# Swapping side chains on a nanobody against MMP9

The target was MMP9 from Lepeophtheirus salmonis, possibly a single domain of it, and the binder was a 113-residue nanobody.

Target sequence: MKTFLIATLLVAQYASSVLGCQTTTGENCIFPFTYREMTFSKCSKADYDKYWCATSVNSDGSFKTFGDCNSNCPMEIHSPTKECLTVGGIPCQFPFSYNGNTYSKCTSADNNGVKWCPINKYPGSSEAYHYEECNMTSQCEA

Starting nanobody: DVQLVESGGGLVQPGGSLRLSCAASESKDYLYLMAWYRQGPGEQRELVAVIMMADRITYADSVKGRFTISRDNAKNMVYLLMSNLRPEDTAVYYCNRRGFKPWGQGTQVTVSS

Predicted complex (target, then binder):
Amino acid sequence: MKTFLIATLLVAQYASSVLGCQTTTGENCIFPFTYREMTFSKCSKADYDKYWCATSVNSDGSFKTFGDCNSNCPMEIHSPTKECLTVGGIPCQFPFSYNGNTYSKCTSADNNGVKWCPINKYPGSSEAYHYEECNMTSQCEA
Amino acid sequence: DVQLVESGGGLVQPGGSLRLSCAASESKDYLYLMAWYRQGPGEQRELVAVIMMADRITYADSVKGRFTISRDNAKNMVYLLMSNLRPEDTAVYYCNRRGFKPWGQGTQVTVSS
Repeated sequence: MKTFLIATLLVAQYASSVLGCQTTTGENCIFPFTYREMTFSKCSKADYDKYWCATSVNSDGSFKTFGDCNSNCPMEIHSPTKECLTVGGIPCQFPFSYNGNTYSKCTSADNNGVKWCPINKYPGSSEAYHYEECNMTSQCEA
Repeated sequence: DVQLVESGGGLVQPGGSLRLSCAASESKDYLYLMAWYRQGPGEQRELVAVIMMADRITYADSVKGRFTISRDNAKNMVYLLMSNLRPEDTAVYYCNRRGFKPWGQGTQVTVSS
């Protein structure tokens, strides 16, 4: 009975590795990891043209090393035909507050005509702290 | 507060080359998206080139095959090598991390005979 419980815990941790969620060079993906203060439980295309994951993390959970995910990994999929994405492929977070105004779309406010959105917000708040240019070929005008 | 300083602009003849440099203050994450923008007379600021994680690179169609973006993370530098320059490339060029303020002063490129 105790040996079965230990094996169950090891299988759960090992099953995450053994389910083939590794990089294309054979390193295990580590979840969760953080990047730009966003938390990821899947491979992501954030700021990259391929799905990637952390292969090591710092003590605060931020990624330290990374690699390209193999095809068996869980993927965080975002569609530019259904979502407003930034130029880095990260979903815009709406609504948000900026200088006393509330926005439900990308804005060029204070940015010399370049439209932008937040990529994260403080928990439970419309206030944001990281921003990026909107990819206006994605679904930003709806 | 990250500061961005563009340099390397100047007057050049059509068909000429320039190498622009962007010096960034200390950066913690070299996986940040970095980009070059330009603003021509009477025009809005437009994206020219982007460099991302693992040196993923995209270019505006108007500069593809003529411009090359690169970076040196050890020096906190981003570069734009511009070749086969044309009069329509005349603009103030800006580097930026996220396409969001603050913006540097930019560097003027003038392509004229």

Numbering runs sequentially along each chain, without an antibody scheme. All structures and outcomes here were computed and may differ from real binding.

The site combined aromatic target residues (Y35, Y48, W52, F63, F66, Y98, W116, Y131) with charged and polar ones (R36, D47, D49, D110, N111, E132, E133). The nanobody's CDR1 lay near target Y35, CDR2 along target D47 to D49, and CDR3 by target N111 and Y131 to E133. Each trial changed the parent sequence, meaning the best design so far.

## Trial 1

The swaps were Y32F and, in CDR3, G99L and F100H. Binder Y32 had grazed target Y35, the G99 backbone had hydrogen-bonded to target N111, and F100 had rested on target W116 and Y131.

Predicted binding worsened sharply, and the parent stayed. The variant could not be placed reliably. Glycine fits where side chains cannot, so leucine may have crowded position 99, though any of the swaps could have contributed.

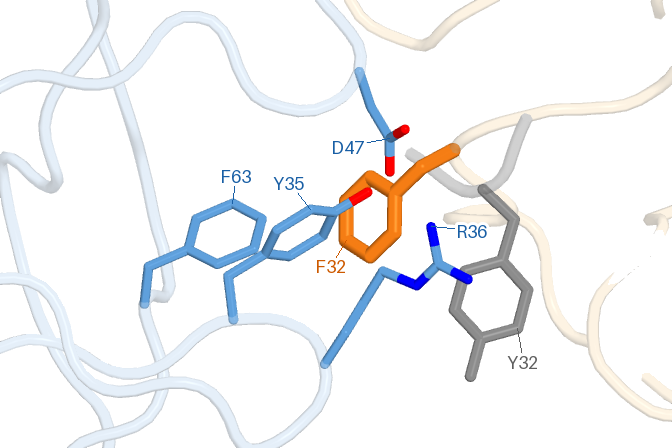
Y32F laid onto the earlier pose near target Y35, R36 and F63, with the old side chain gray, the new one orange and target residues blue. In every panel, a dashed line is a polar contact in that particular model; the text counts only contacts that most of the models share.

## Trial 2

G99S and F100L changed the binder residues that met target N111 and the W116/Y131 pair, respectively.

With both applied, binding was expected to stay about flat, so the parent was kept. S99 hydrogen-bonded to the target Y131 backbone, and L100 added target Y98, D110 and N111 to the old contacts. Binder D29 gained contacts while framework Y37 and R45 lost some, so the changes may have cancelled out.

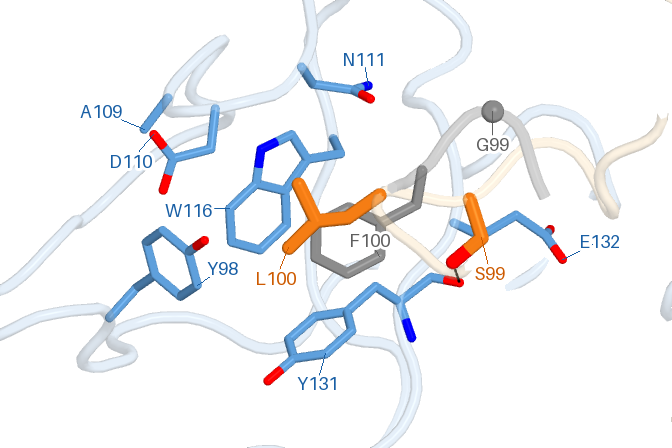
F100L and G99S among target Y98, N111, W116 and Y131.

## Trial 3

This trial combined L33Y, F100W and K101P. Binder L33 had skimmed target D47, V87 and G88, and F100 had lain on target W116 and Y131. K101 had touched target D110 and hydrogen-bonded to target Y98 and N111.

The variant was predicted to bind less avidly than the parent and was dropped. Y33 met target D47 and W100 added target Y98, but P101 only leaned on target N111. Proline has no backbone NH or polar side chain, and the lost hydrogen bonds may have outweighed the added packing.

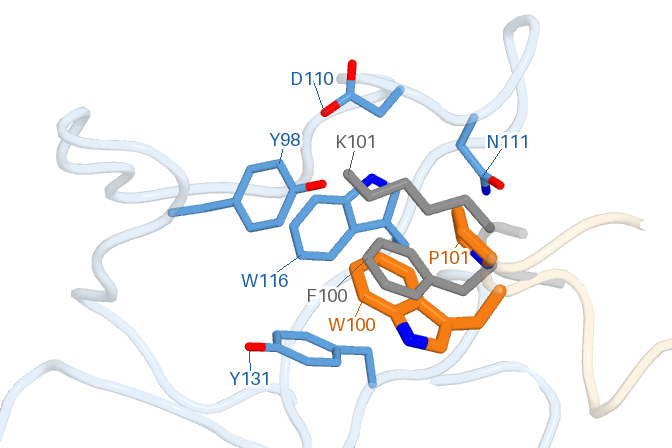
F100W and K101P beside target Y98, D110, N111 and W116.

## Trial 4

R98I was paired with F100Y. Binder R98 had touched target E132 and the like-charged R36 while pairing backbones with target E133. F100 had contacted target W116 and Y131.

The computed verdict was a large loss, and the parent stayed. No dependable pose emerged. Any relief from removing the charge was perhaps outweighed by a branched side chain in polar surroundings, or by the new hydroxyl at 100.

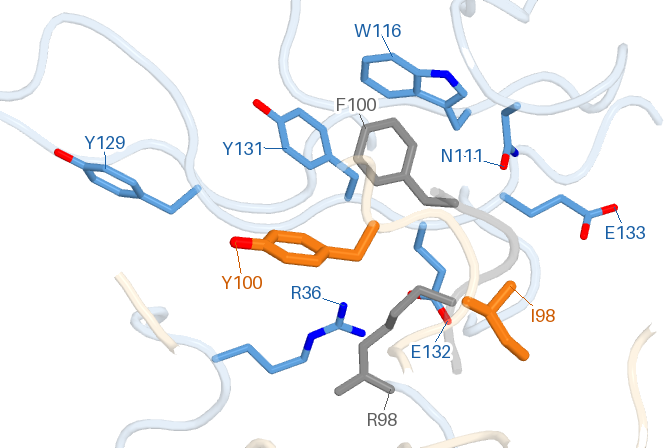
R98I and F100Y near target R36, W116, Y131 and E132.

## Trial 5

L33I, G99N and F100L altered the binder's light touch on target D47, V87 and G88, its backbone link to target N111, and its packing on target W116 and Y131.

Modelling placed the variant far below the parent, which was retained. Its pose was uncertain. Leucine at 100 had been tolerated alongside S99, so suspicion fell more on the bulkier N99 or on I33.

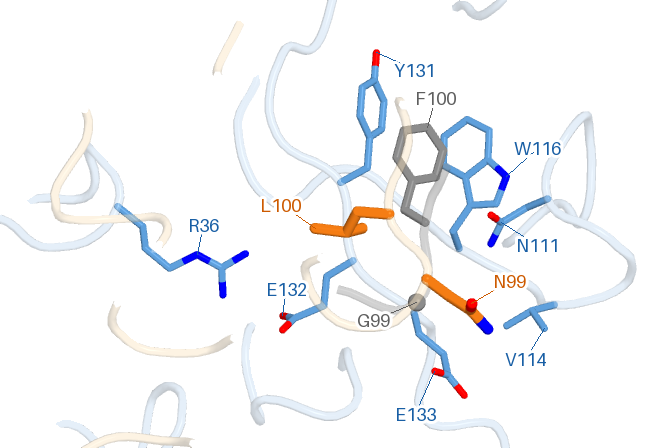
F100L and G99N by target N111, W116 and Y131.

## Trial 6

Y32F and L33P accompanied F100L. The two CDR1 residues had only brushed the target, around Y35 and D47, while binder F100 had sat against target W116 and Y131.

The swaps rendered the binder less potent in the prediction and were discarded. No trustworthy pose was found. Proline restricts the backbone and may have reshaped CDR1, which could matter even where direct contacts are sparse.

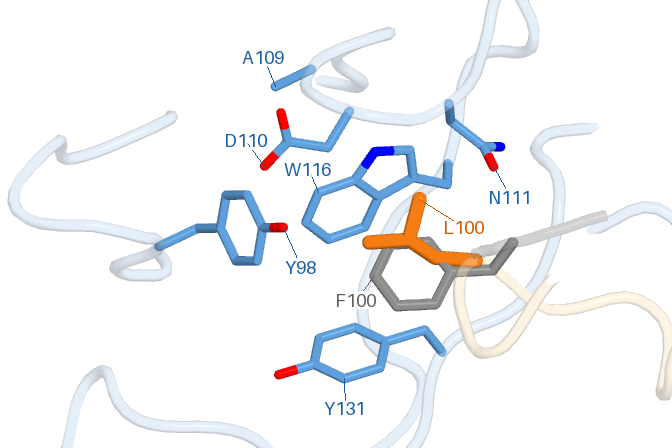
F100L with target Y98, N111, W116 and Y131.

## Trial 7

R56T and R98G replaced two binder arginines. R56 had touched target Y48 and formed a salt bridge with target D49. R98 had lain against target R36 and E132, its backbone bonded to target E133.

Predicted binding improved, and this variant became the parent sequence. T56 hydrogen-bonded to target D49, G98 kept the backbone pairing, and binder M53 reached target F63. Ending the repulsion from target R36 was a plausible benefit, although neither swap was tested alone.

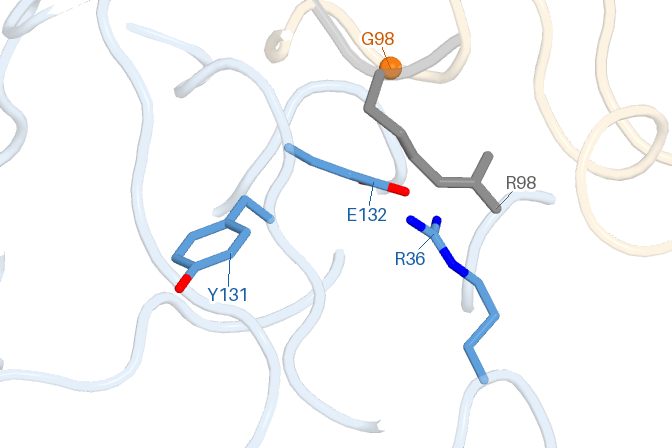
R98G next to target R36, Y131 and E132.

## Trial 8

M52T came with F100Y. Binder M52 had packed against target D47 and Y48, and F100 against target W116 and Y131.

With these applied, binding was expected to fall steeply, so the parent remained. The model gave no reliable placement. Threonine may have been too short to replace methionine's packing, or the tyrosine hydroxyl may have lacked a partner.

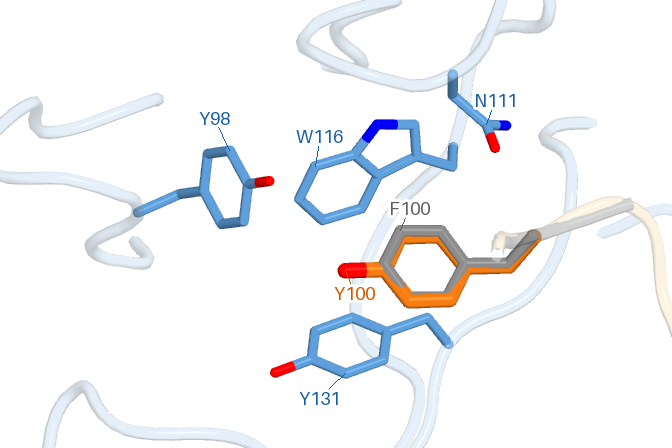
F100Y near target Y98, N111, W116 and Y131.

## Trial 9

The swaps were L33F and F100L. In the current parent, binder L33 rested on target D47, and F100 on target W116 and Y131.

The variant was predicted to bind far less avidly and was set aside. Yet F33 added target V87 and G88, and L100 added target E132, with the old contacts intact. The contacts did not explain this result.

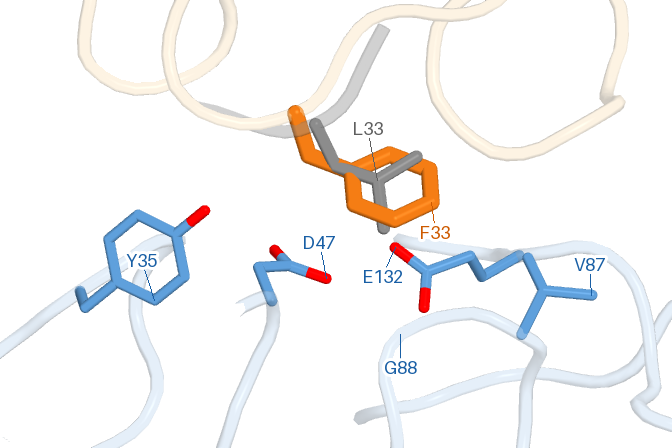
L33F among target D47, V87 and G88.

## Trial 10

G99N and F100Y changed the binder glycine bonded to target N111 and the ring lying on target W116 and Y131.

The predicted verdict was a heavy loss, leaving the parent in place. The pose was again unreliable. Both swaps had appeared in earlier steep losses, so crowding at 99 and a poorly placed hydroxyl at 100 both remained possible.

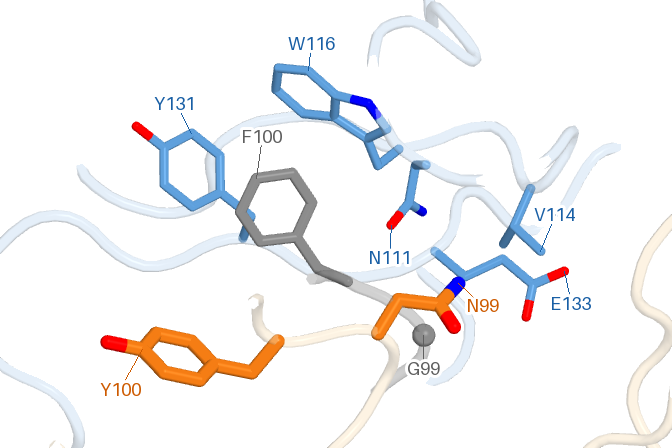
F100Y and G99N laid onto the earlier pose near target N111, W116 and Y131.

## Trial 11

L33Y and F100W enlarged the binder residues touching target D47 and the W116/Y131 pair.

Modelling placed this variant above the parent, and both swaps were carried forward. Y33 spread onto target V87 and G88 and hydrogen-bonded to the V87 backbone. W100 added target Y98 and N111, its broad ring probably filling the aromatic patch better. The same pair had lost ground in trial 3, which cast suspicion on K101P, although the parent had also changed since then.

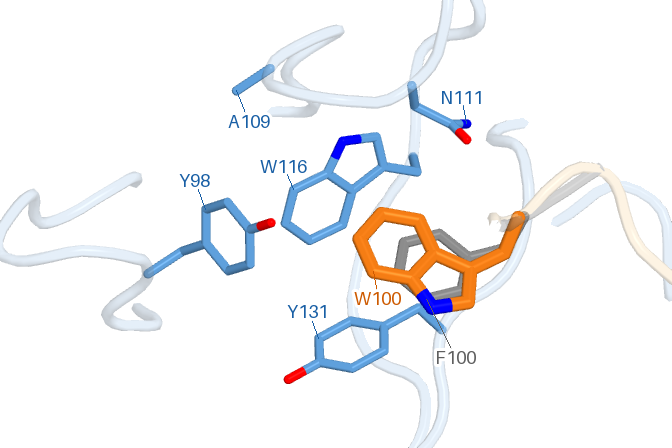
F100W against target Y98, N111, W116 and Y131.

## Trial 12

This trial combined D29S, M52R and G98H. Binder D29 had touched target Y35 and R36, hydrogen-bonding to the R36 backbone. M52 had met target D47 and Y48, and G98 had paired backbones with target E133.

The swaps rendered the binder more potent in the model, giving a new parent. S29 made no lasting contact, while R52 kept methionine's partners and brought positive charge near target D47. H98 retained the backbone pairing, touched target E132, and hydrogen-bonded to target R36 and D47. Histidine, usually neutral and able to donate and accept hydrogen bonds, plausibly suited these opposite charges, though its share of the gain was not isolated.

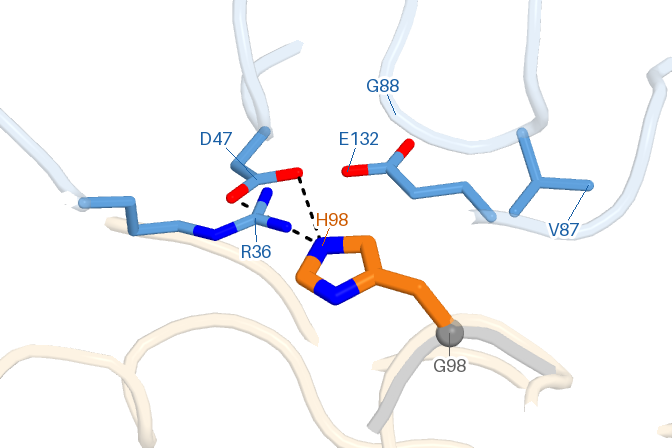
G98H among target R36, D47 and E132.

## Trial 13

Y32N was paired with R52E. Binder Y32 now rested on target F63, and R52 on target D47 and Y48.

Predicted binding worsened greatly, and the parent stayed. No convincing pose resulted. Glutamate would bring negative charge toward target D47 and D49, and asparagine would give up aromatic packing, so either could have hurt.

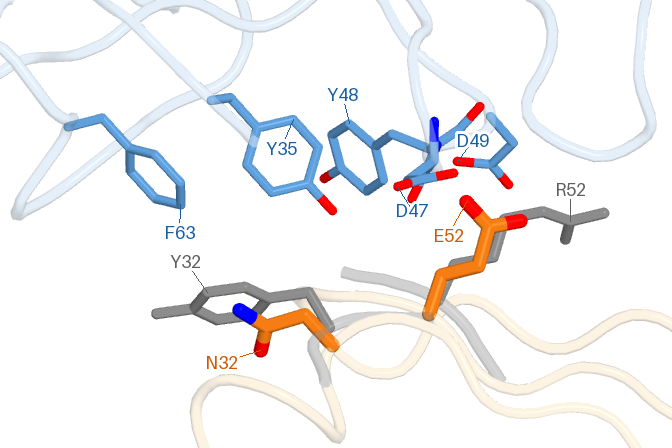
R52E and Y32N laid onto the earlier pose near target D47, Y48 and F63.

## Trial 14

The swaps were Y33K, R52E and H98F. All three old binder residues had touched target D47. Y33 had also bonded to the target V87 backbone, and H98 to target R36 and D47.

With these applied, binding was expected to drop far, so none was kept. The variant had no dependable placement. Phenylalanine cannot make histidine's side-chain hydrogen bonds, and the lost ring at 33 or the acid at 52 may have added to the cost.

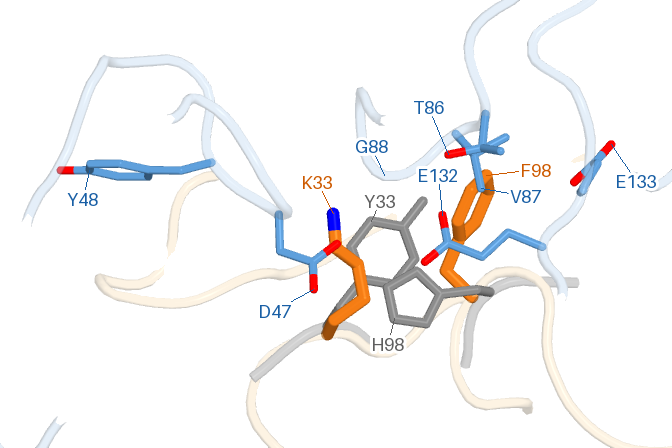
H98F and Y33K laid onto the earlier pose near target D47, V87 and E132.

## Trial 15

Y32W and Y33P replaced the CDR1 tyrosines, the first lying on target F63 and the second on target D47 and V87.

The variant was predicted to bind much less avidly, and the parent was retained. W32 moved to target R36, and P33 kept only target D47. In CDR2, R52 gained a bond to the target V87 backbone, but R52 and A54 left target Y48, and M53 lost its backbone bond to target D47. The CDR1 changes seemed to have unsettled the neighboring loop.

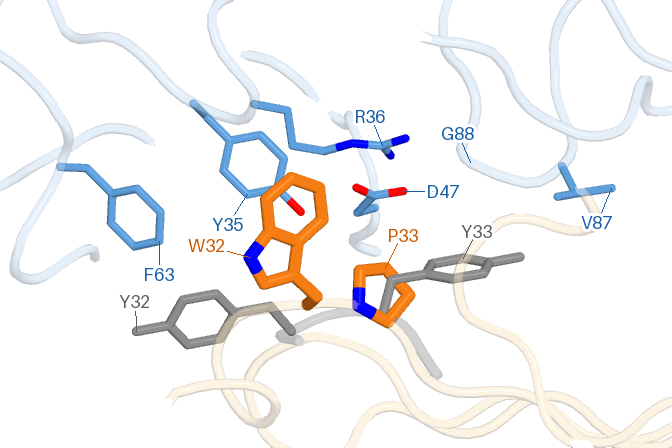
Y33P and Y32W near target R36, D47, F63 and V87.

## Trial 16

R52H came with W100I. Binder R52 had packed against target D47 and Y48, and W100 against target Y98, N111, W116 and Y131.

The computed verdict was a loss, and the parent stayed. H52 only grazed target D47 to D49, while I100 kept just target W116 and Y131. Both smaller side chains probably covered their patches less well.

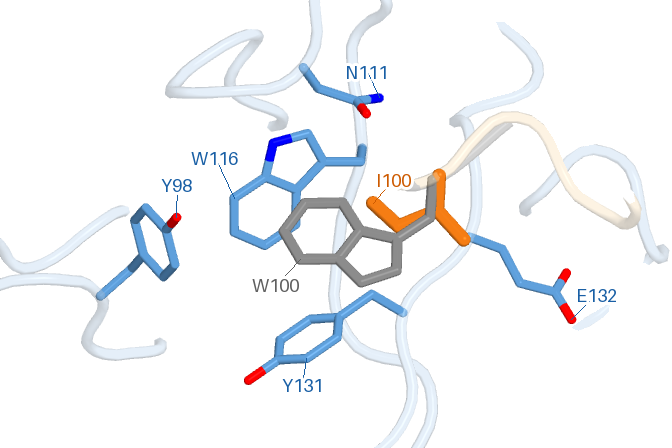
W100I beside target Y98, N111, W116 and Y131.

## Trial 17

This trial applied K28I, L31I and K101H. Binder K28 and L31 had no stable target contact in this parent. K101 had hydrogen-bonded to target Y98 and, through its backbone, to target N111.

Modelling placed the variant above the parent, which it replaced. H101 bonded to the target D110 backbone instead, and neither isoleucine held a steady contact. Binder Y32 met target Y35, framework Q44 touched target G113, and framework R45 paired backbones with target N112, while Y33 lost its hydrogen bond. A small shift in seating may explain the gain, but no single swap could be credited.

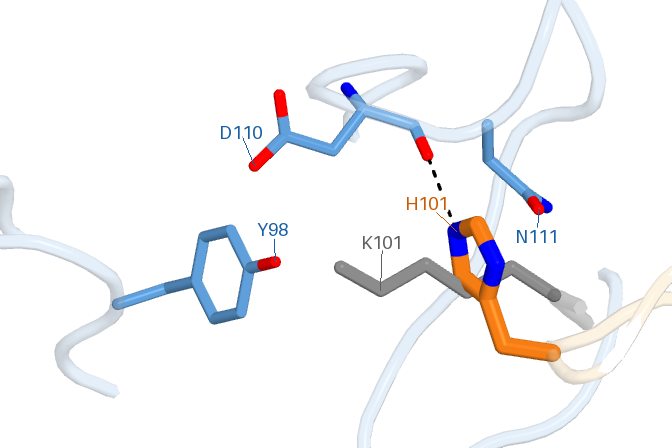
K101H by target Y98, D110 and N111.

## Trial 18

H98N was paired with G99T. Binder H98 had hydrogen-bonded to target R36, D47 and E133 and touched target V87 and E132. The G99 backbone had bonded to target N111.

The swaps rendered the binder far less potent in the prediction and were dropped. No reliable pose was obtained. Asparagine may have lacked histidine's reach, and branched threonine may have crowded position 99.

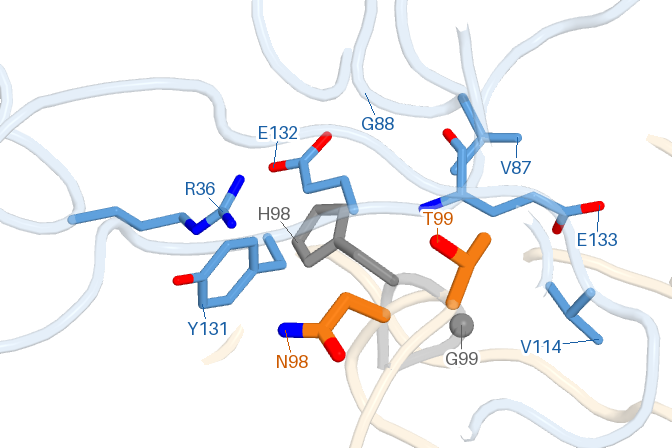
H98N and G99T laid onto the earlier pose near target R36, Y131, E132 and E133.

## The resulting design

The best design came from trial 17 and carried K28I, D29S, L31I, L33Y, M52R, R56T, R98H, F100W and K101H. It was predicted to bind far better than the start, with a confidently modelled interface.

Final nanobody: DVQLVESGGGLVQPGGSLRLSCAASESISYIYYMAWYRQGPGEQRELVAVIRMADTITYADSVKGRFTISRDNAKNMVYLLMSNLRPEDTAVYYCNRHGWHPWGQGTQVTVSS

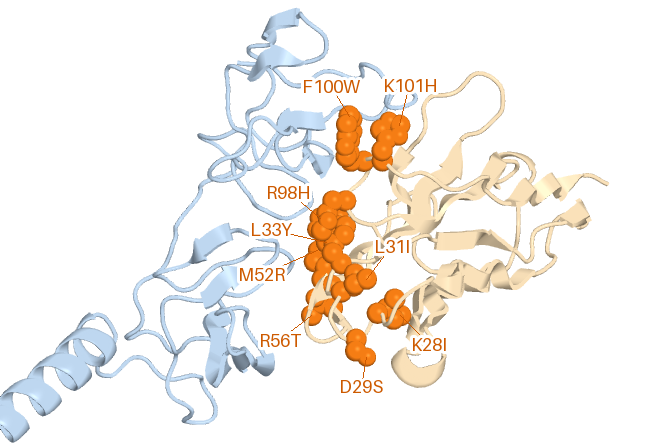
The final complex, with the target pale blue, the binder pale orange and side chains that differ from the start as orange spheres.

## What this target wants

In CDR3, the predictions favored histidine at binder position 98, between target R36 and D47, with its backbone paired to target E133. They favored glycine at 99, with serine tolerated, and tryptophan at 100 against target Y98, W116 and Y131. Position 101 did best with a side chain able to hydrogen-bond.

In the other loops, the models favored tyrosines at binder 32 and 33, and a long, non-acidic side chain at 52 beside target D47. Threonine sufficed at 56 near target D49. Binder M53, never swapped, bonded to the target D47 backbone and packed among target Y48, W52, F63 and F66. Framework Y37, Q44, R45 and W103 completed the interface at target E133 and N111 to V114.

The predictions argued against anything larger than serine at binder 99, tyrosine at 100, proline at 33 or 101, and short or acidic residues at 52. Every swap was tested in combination, so these preferences remain inferences.